Engineer: The target is a thioesterase domain-containing protein from leotiomyceta, with this sequence: MAAAPAINTAKEYLNAPTDEESLTLYTPDNAKAQEVEDFINNHHLARELRSKPEYSESRPHLKLPKAMREQSLTGGTLRGPNLVVVPPIAWNEEGGKSMVSITYLGRDLCGHPGIIHGGFLATMLDEGLARCCFAALPNKVGMTANLNINYRSPARADTFFALRAKTVKVEGRKAWVEGHIETLVGEGETPVVIADATALFIEPRQAANLAKLSPTK

The starting minibinder is: QSFDPYNPNNILFIQLIGRLGWQKMSAEEIREYMRRVYESLSPEEREDFEGIAKAIEELMKERDAQ

Co-folded model of the target and the binder:
């Protein structure tokens, strides 16, 4: 009886959507969400990234089991009207080399009126820099060991942002990553850097130990 | 006690099996891997693992019935 929900969650995890499948799992359900979705899909940055075969587009939160996604801070708890308005779209460069994501952040994510809370920006950077480097780690899983942030400019609510990250160095189970959040601007315009960060991610030793038990190799 | 999706060890184990490409492994390979994992676990961890093992076995049956 109690095992059935846990088994369903495990099945969802083991049969997680592919990157391509994740792009079909969200449909805007109100006019604002549709406007945001259309803007992202028609933006020159999205078109540029879609033209590059080394990048894979996905909605990473939609690859999670429903129960886990609902408790994800940015994919569930803070996903909705006036929050993270649509599920973030991400482009990951093969090998964990770089990542770009686009989001629209609403007024209910503010710290000071009209200004996105710095702690939410930190959450975006933590998630984005992590998502950038996991493919570069031996077993593709990691935890934040350090996150250092510099806040450069206020992030106004009710607009679009891009997060850009790159993996700087990988040694064993450690990956060093750099990135920033910037305003999403039109072609030929110069973005404003909102915040930048450096981070260290470490693959748990247990992941390496479990991988050594695989009968294939 | 059933599988707890919020137990960090269960989440880590599921992520690792997914990344190892279990769908490309034979049922025999998957069962051998699960046996090796089970034998490496403490008694407390083994109880948690039983829920995962049931889920994997059920998925293998569904996969192999096609």
């Amino acid at each position: 009886m109690a095992a059935a929900p846990a088994i369903n969650t495990a099945k969802e995890y083991l049969n997680a959507p592919t990157d391509e499948e994740s792009l079909t799992l969200y449909t805007p359900d109100n006019a604002k969400a549709q406007e945001v979705e259309d803007f992202i899909n028609n933006h020159h940055l999205a078109r540029e990234l879609r033209s590059k075969p080394e990048y894979s587009e996905s909605r990473p939160h939609l690859k999670l089991p429903k129960a886990m996604r609902e408790q994800s801070l940015t994919g569930g708890t803070l996903r909705g009207p006036n929050l993270v308005v649509v599920p973030p779209i991400a482009w990951n460069e093969e090998g964990g080399k770089s990542m770009v994501s686009i989001t629209y952040l609403g007024r209910d994510l503010c710290g000071h009126p009209g200004i996105i809370h710095g702690g939410f920006l930190a959450t975006m950077l933590d998630e984005g820099l992590a998502r950038c480097c996991f493919a570069a780690l031996p077993n593709k899983v990691g935890m934040t060991a350090n996150l250092n942030i510099n806040y450069r400019s206020p992030a106004r609510a009710d607009t679009f942002f891009a997060l850009r990250a790159k993996t700087v160095k990988v040694e064993g189970r450690k990956a060093w990553v750099e990135g920033h959040i910037e305003t999403l601007v039109g072609e030929g315009e110069t973005p404003v850097v909102i915040a930048d960060a450096t981070a260290l991610f470490i693959e748990p030793r247990q992941a390496a130990n479990l991988a050594k038990l695989s009968p294939t190799k | 006690q059933s599988f707890d999706p919020y137990n960090p060890n269960n989440i880590l184990f599921i992520q690792l099996i997914g990344r190892l490409g279990w769908q490309k492994m034979s049922a025999e390979e998957i069962r051998e891997y699960m046996r090796r994992v089970y034998e490496s676990l403490s008694p407390e961890e083994r109880e948690d693992f039983e829920g995962i093992a049931k889920a994997i076995e059920e998925l293998m049956k569904e996969r192999d019935a096609q």

Analyst: Nothing here is measured; every structure and every effect on binding is a model's prediction.

Engineer: What is the net effect on binding of A55L in the starting design?

Analyst: None is predicted. In binder helix 3, alanine only grazes target I7, while leucine rests against I7 and A10. The extra hydrophobic contact brings no evident benefit, so the start remains the incumbent.

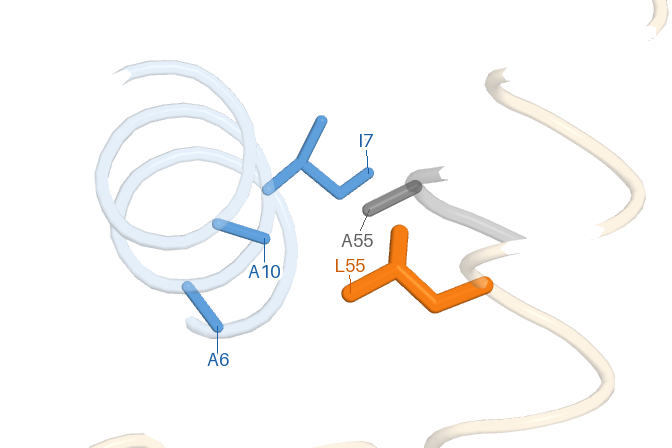
A55L near target A6, I7 and A10, with the old side chain gray, the new one orange and target residues blue. Each close-up shows one of several predicted models, with close polar atoms joined by dashes; the text goes by what most predictions agree on, which may be fewer bonds.

Engineer: Imagine a mutant differing only by I17L. How does its affinity compare?

Analyst: Predicted affinity is far higher, making this the incumbent. Both residues lie against target L14 from helix 1. Elsewhere, binder Y6 and W22 gain hydrogen bonds to target Q71 and N15 respectively, while binder P5 leaves target T9. Leucine's different branching may let the helix settle better.

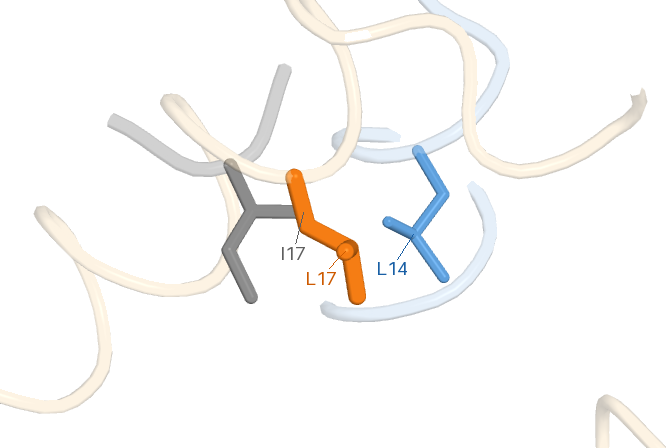
I17L beside target L14.

Engineer: Where does G18R fall: stronger, weaker or no change?

Analyst: No change is expected. Glycine in helix 1 hardly reaches target L14, whereas arginine contacts L14 and A16 and hydrogen-bonds to both backbones. Binder W22 loses its bond to target N15, possibly offsetting that. Glycine stays.

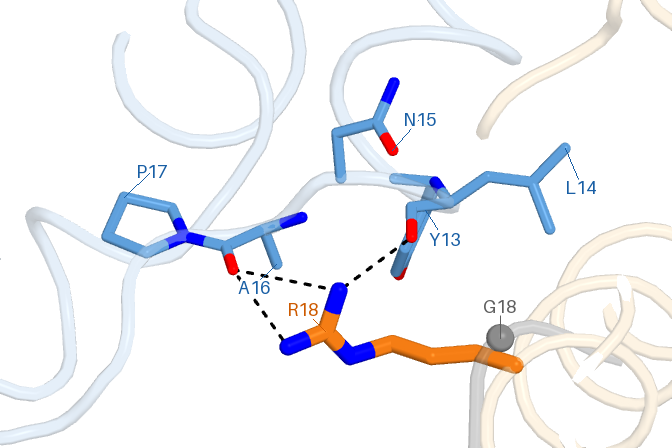
G18R with target L14, N15 and A16.

Engineer: What does R19N do to binding overall?

Analyst: It has no computed net effect, so arginine stays. This helix 1 position keeps its hydrogen bond to the backbone of target N139 but stops leaning on K140, suggesting that the long side chain is dispensable.

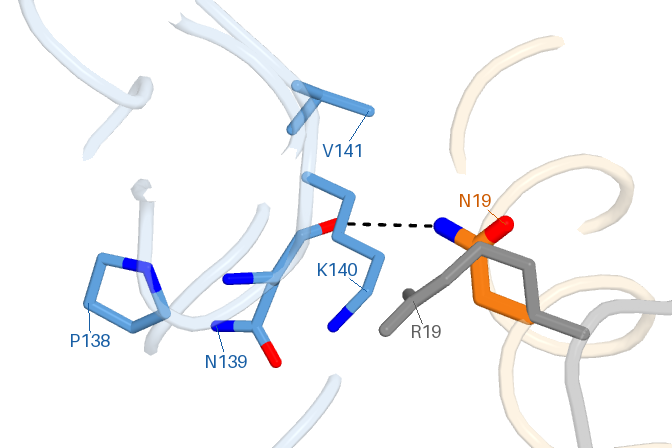
R19N near target N139, K140 and V141.

Engineer: How would an I11W mutant compare with the incumbent?

Analyst: Its modelled affinity is comparable, and it isn't kept. Isoleucine in helix 1 just brushes target Y13, while tryptophan spreads over T9, A10, Y13 and M68. The contacts don't explain why that coverage adds nothing.

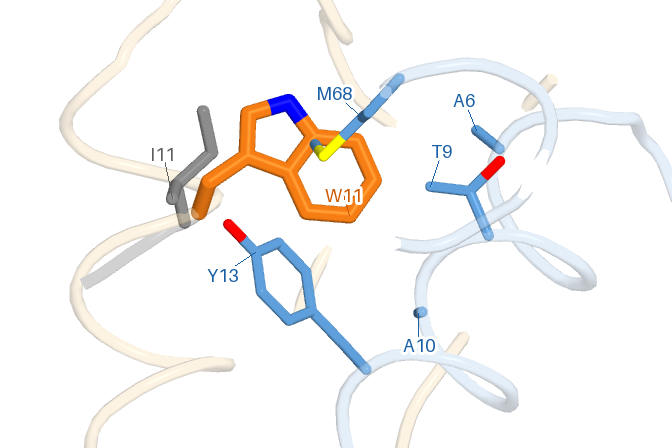
I11W among target T9, A10, Y13 and M68.

Engineer: Is Q23N stronger, weaker or unchanged?

Analyst: Unchanged, by prediction. Glutamine in this binder loop hydrogen-bonds to target N15, and the shorter asparagine makes no lasting contact. That bond seems to contribute little, though glutamine stays.

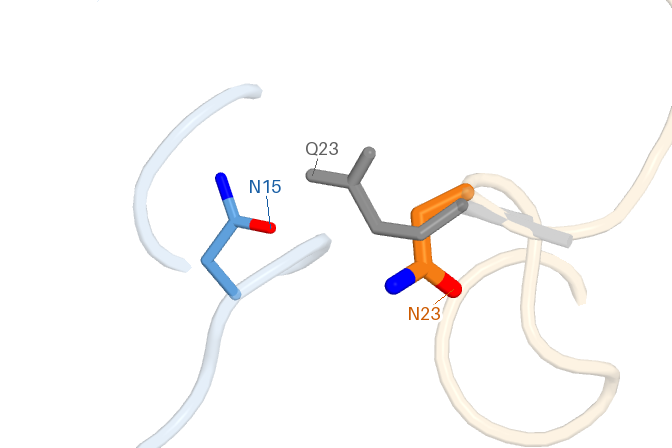
Q23N near target N15.

Engineer: What is the net effect of I14L?

Analyst: A predicted gain in binding, so it joins I17L in the incumbent. Either residue in helix 1 sits against target A10, Y13 and L14. Binder I11 gains contact with target Y13, and binder M25 replaces R36 against target P215. With the same direct partners, better shape matching is a plausible cause.

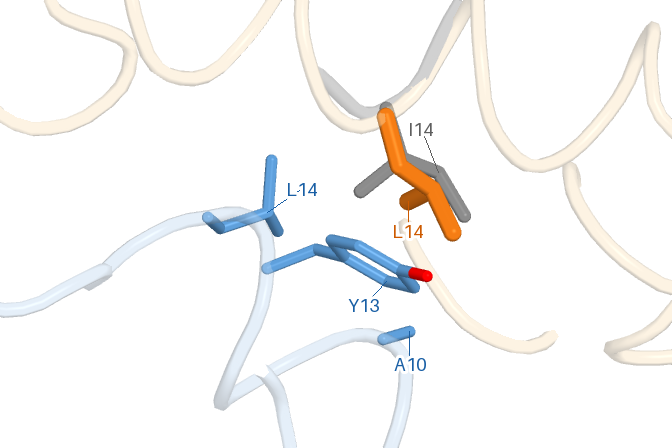
Binder I14L against target A10, Y13 and L14.

Engineer: Suppose only Q23E is added. What happens to affinity?

Analyst: It is expected to stay roughly level, and the incumbent stands. Glutamate gives up the hydrogen bond and only skims target N15, again suggesting that this bond is optional.

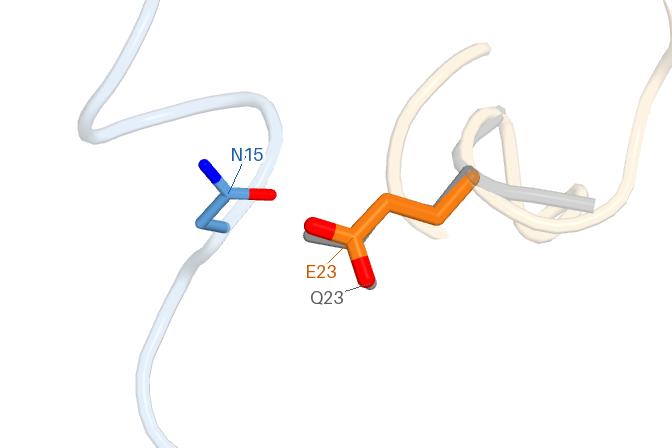
Q23E beside target N15.

Engineer: Which bin does E58F belong in?

Analyst: No change in predicted binding. Phenylalanine in helix 3 lies against target I7, which glutamate scarcely reaches. As with A55L, more contact there seems unrewarded, and the mutation is dropped.

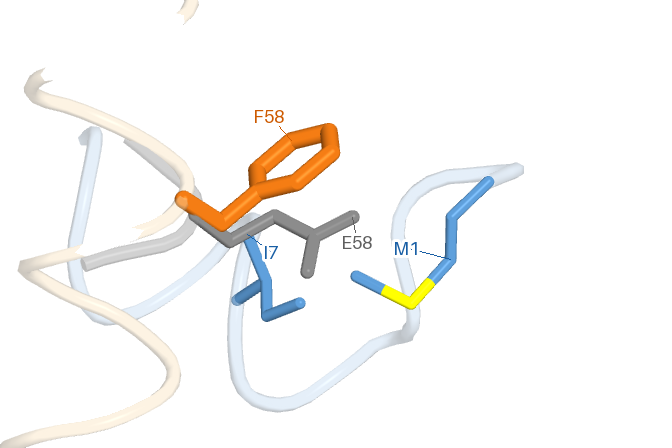
E58F with target M1 and I7.

Engineer: On balance, what does W22V do?

Analyst: It gives a large predicted loss in binding. From its binder loop, tryptophan rests on target L14 and hydrogen-bonds to that residue's backbone and to N15. Valine keeps only the nonpolar contact with L14. Tryptophan stays, probably supplying both useful bulk and polar anchoring.

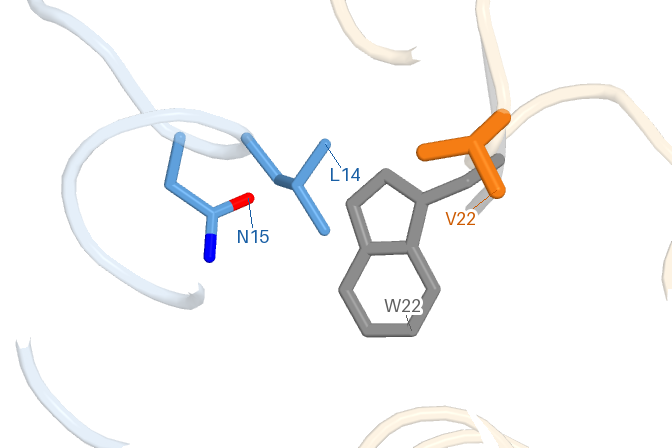
W22V beside target L14 and N15.

Engineer: Picture the incumbent with just I52L. How does affinity compare?

Analyst: It is computed to be higher, and I52L is carried forward. Neither residue at this helix 3 position holds a persistent target contact, and binder F3 loses contact with target A10. The interface doesn't explain the gain; improved packing within the binder is one possibility.

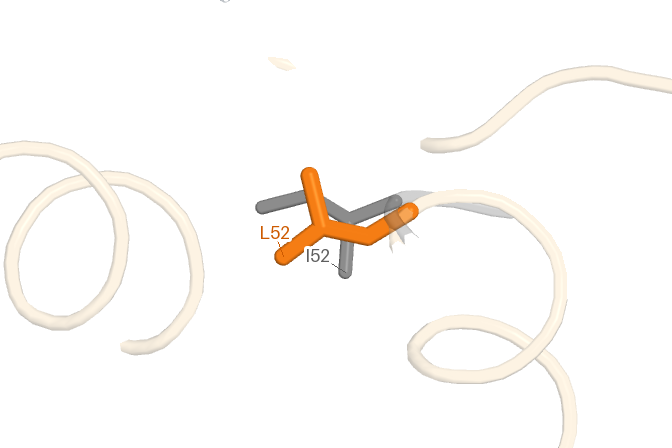
I52L, with no target residue close enough to be drawn.

Engineer: Does L59E make a stronger binder, a weaker one or neither?

Analyst: A far weaker one, by prediction, so leucine stays. From helix 3 it contacts target I7, A10 and K11. Glutamate instead meets K11 and L14 and hydrogen-bonds to N15, while binder W22 loses its own bond to that asparagine. A carboxylate probably suits the target's nonpolar I7 and A10 poorly.

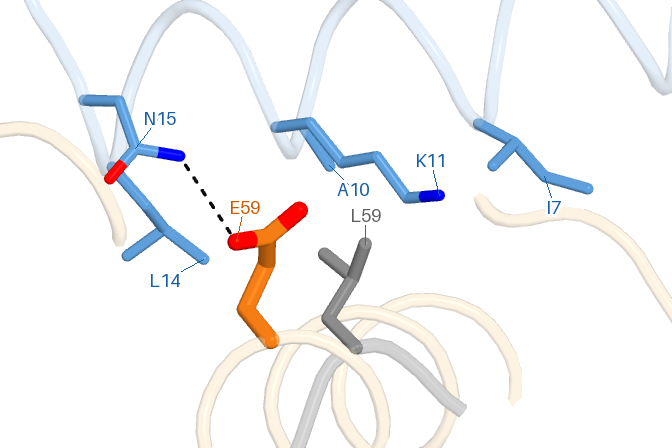
L59E among target I7, A10, K11, L14 and N15.

Engineer: What net change comes with Q15I?

Analyst: None in modelled binding, so glutamine remains. Both side chains in helix 1 lean on target Y13, suggesting that this contact tolerates polar and nonpolar partners.

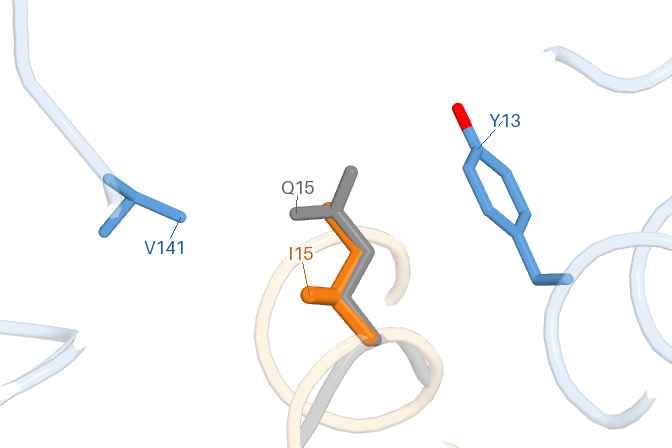
Q15I near target Y13 and V141.

Engineer: If F3I is the only difference, where does affinity go?

Analyst: It is predicted to fall, and phenylalanine stays. Both residues touch target A6 from the binder's N-terminal loop, so the contacts give no clear reason. A flat ring may cover that small alanine better than a branched chain.

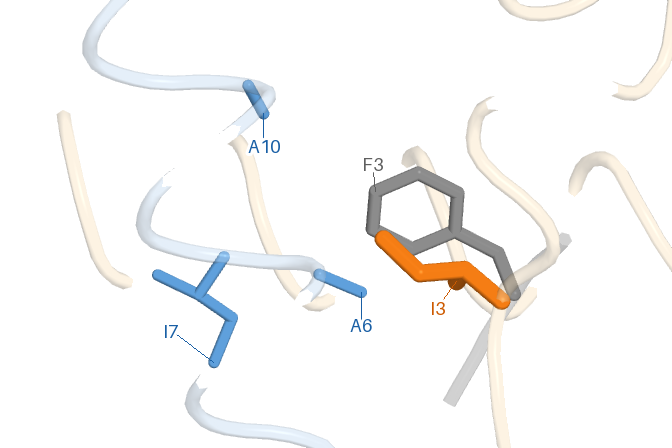
F3I with target A6, I7 and A10.

Engineer: How would you sort the binder mutation L14Y?

Analyst: As much weaker in predicted binding, so leucine stays. Tyrosine keeps target A10 and Y13 but loses target L14, and binder Y6 loses its hydrogen bond to target Q71. The ring may be too bulky for a site where isoleucine and leucine each reach all three partners.

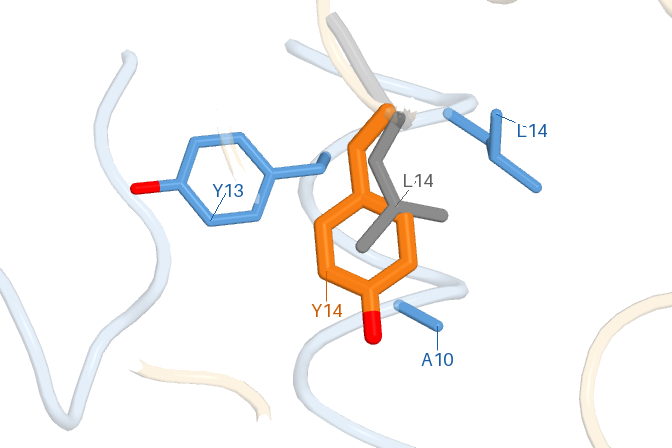
Binder L14Y with target A10, Y13 and L14.

Engineer: What is the overall effect of Y33V?

Analyst: A large computed loss in binding, leaving the incumbent in place. Tyrosine in helix 2 hydrogen-bonds to the backbone of target L210 and lies along L213, S214 and P215. Valine retains only P215, presumably because it lacks both the reach and the hydroxyl.

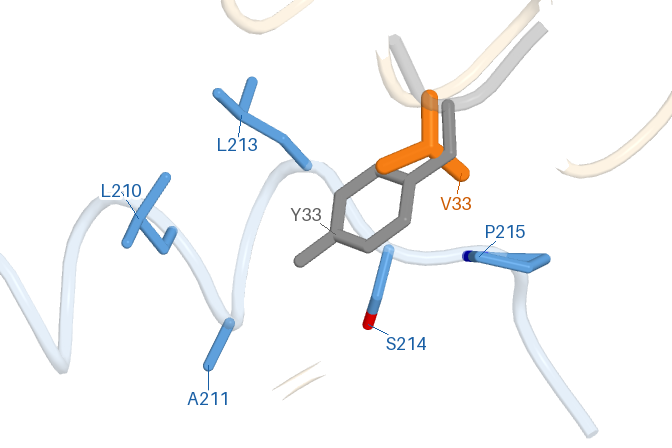
Y33V near target L210, L213, S214 and P215.

Engineer: And how does affinity compare with Y33R instead?

Analyst: It is predicted to be far below the incumbent's, so tyrosine stays. Arginine also keeps only target P215, and binder F13 and L16 both come away from target L210. Length and hydrogen-bond donors apparently cannot replace a rigid ring carrying a hydroxyl.

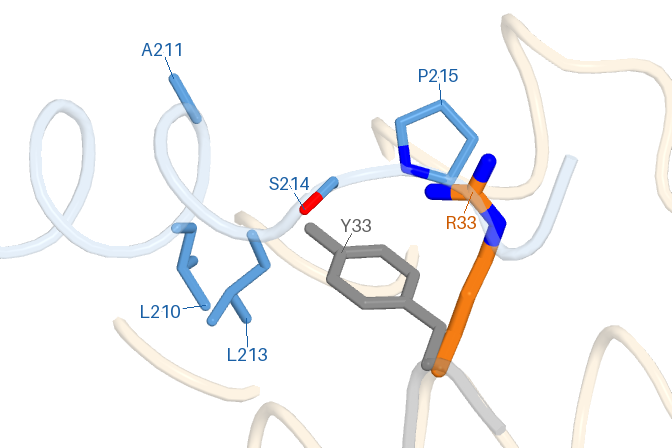
Y33R near target L210, L213, S214 and P215.

Engineer: Stronger, weaker or no change for F3D?

Analyst: Weaker, the model predicts, and it isn't kept. Aspartate loses phenylalanine's contact with target A6 and finds no stable replacement. The salt bridge from binder E62 to target K11 also disappears. Together with F3I, this suggests a preference for a broad nonpolar ring.

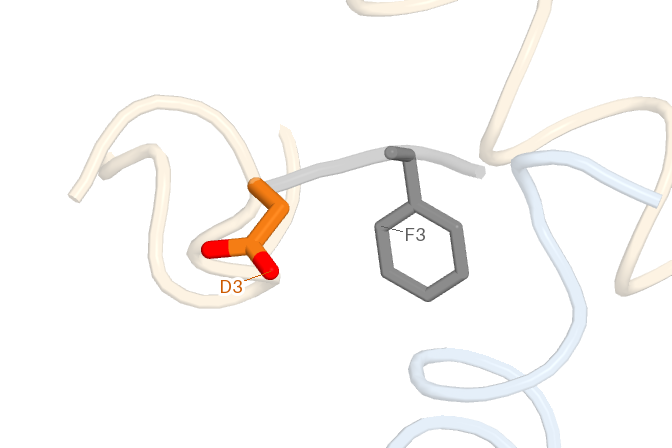
F3D, with the old binder laid onto the new pose and no target residue close enough to be drawn.

Engineer: Which design comes out best overall?

Analyst: I14L+I17L+I52L, which is predicted to bind far better than the start and has a confidently modelled interface. Its sequence is: QSFDPYNPNNILFLQLLGRLGWQKMSAEEIREYMRRVYESLSPEEREDFEGLAKAIEELMKERDAQ

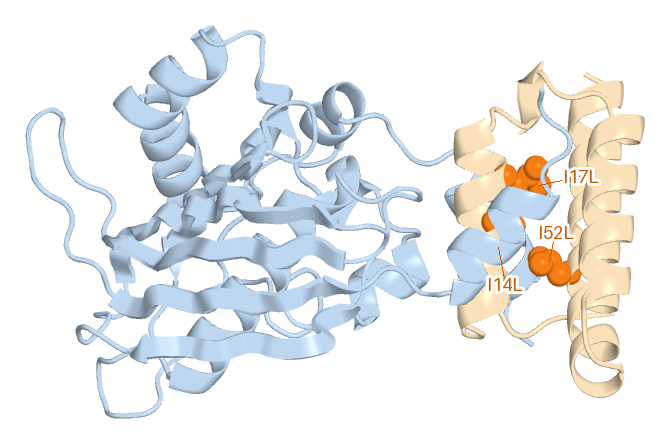
The final complex, with the target pale blue, the binder pale orange and the side chains of I14L+I17L+I52L as orange spheres.

Engineer: So what does this target want from a binder?

Analyst: The predictions favor well-fitted nonpolar side chains against the target's N-terminal helix. That means leucine at binder positions 14 and 17, together covering target A10, Y13 and L14, and leucine at binder 59 against target I7, A10 and K11. Leucine is also preferred to isoleucine at binder 52, away from the interface.

They also favor three binder aromatics: F3 on target A6, W22 at target L14 and N15, and Y33 along the target's C-terminal stretch, bonded to the L210 backbone.

They argue against swapping those rings for the non-aromatic residues tried, putting tyrosine at binder 14, or placing a negative charge at 59. Binder positions 11, 15, 18, 19, 23, 55 and 58 tolerate the mutations tried without a predicted gain, so fit at the key positions appears to matter more than simply adding contacts.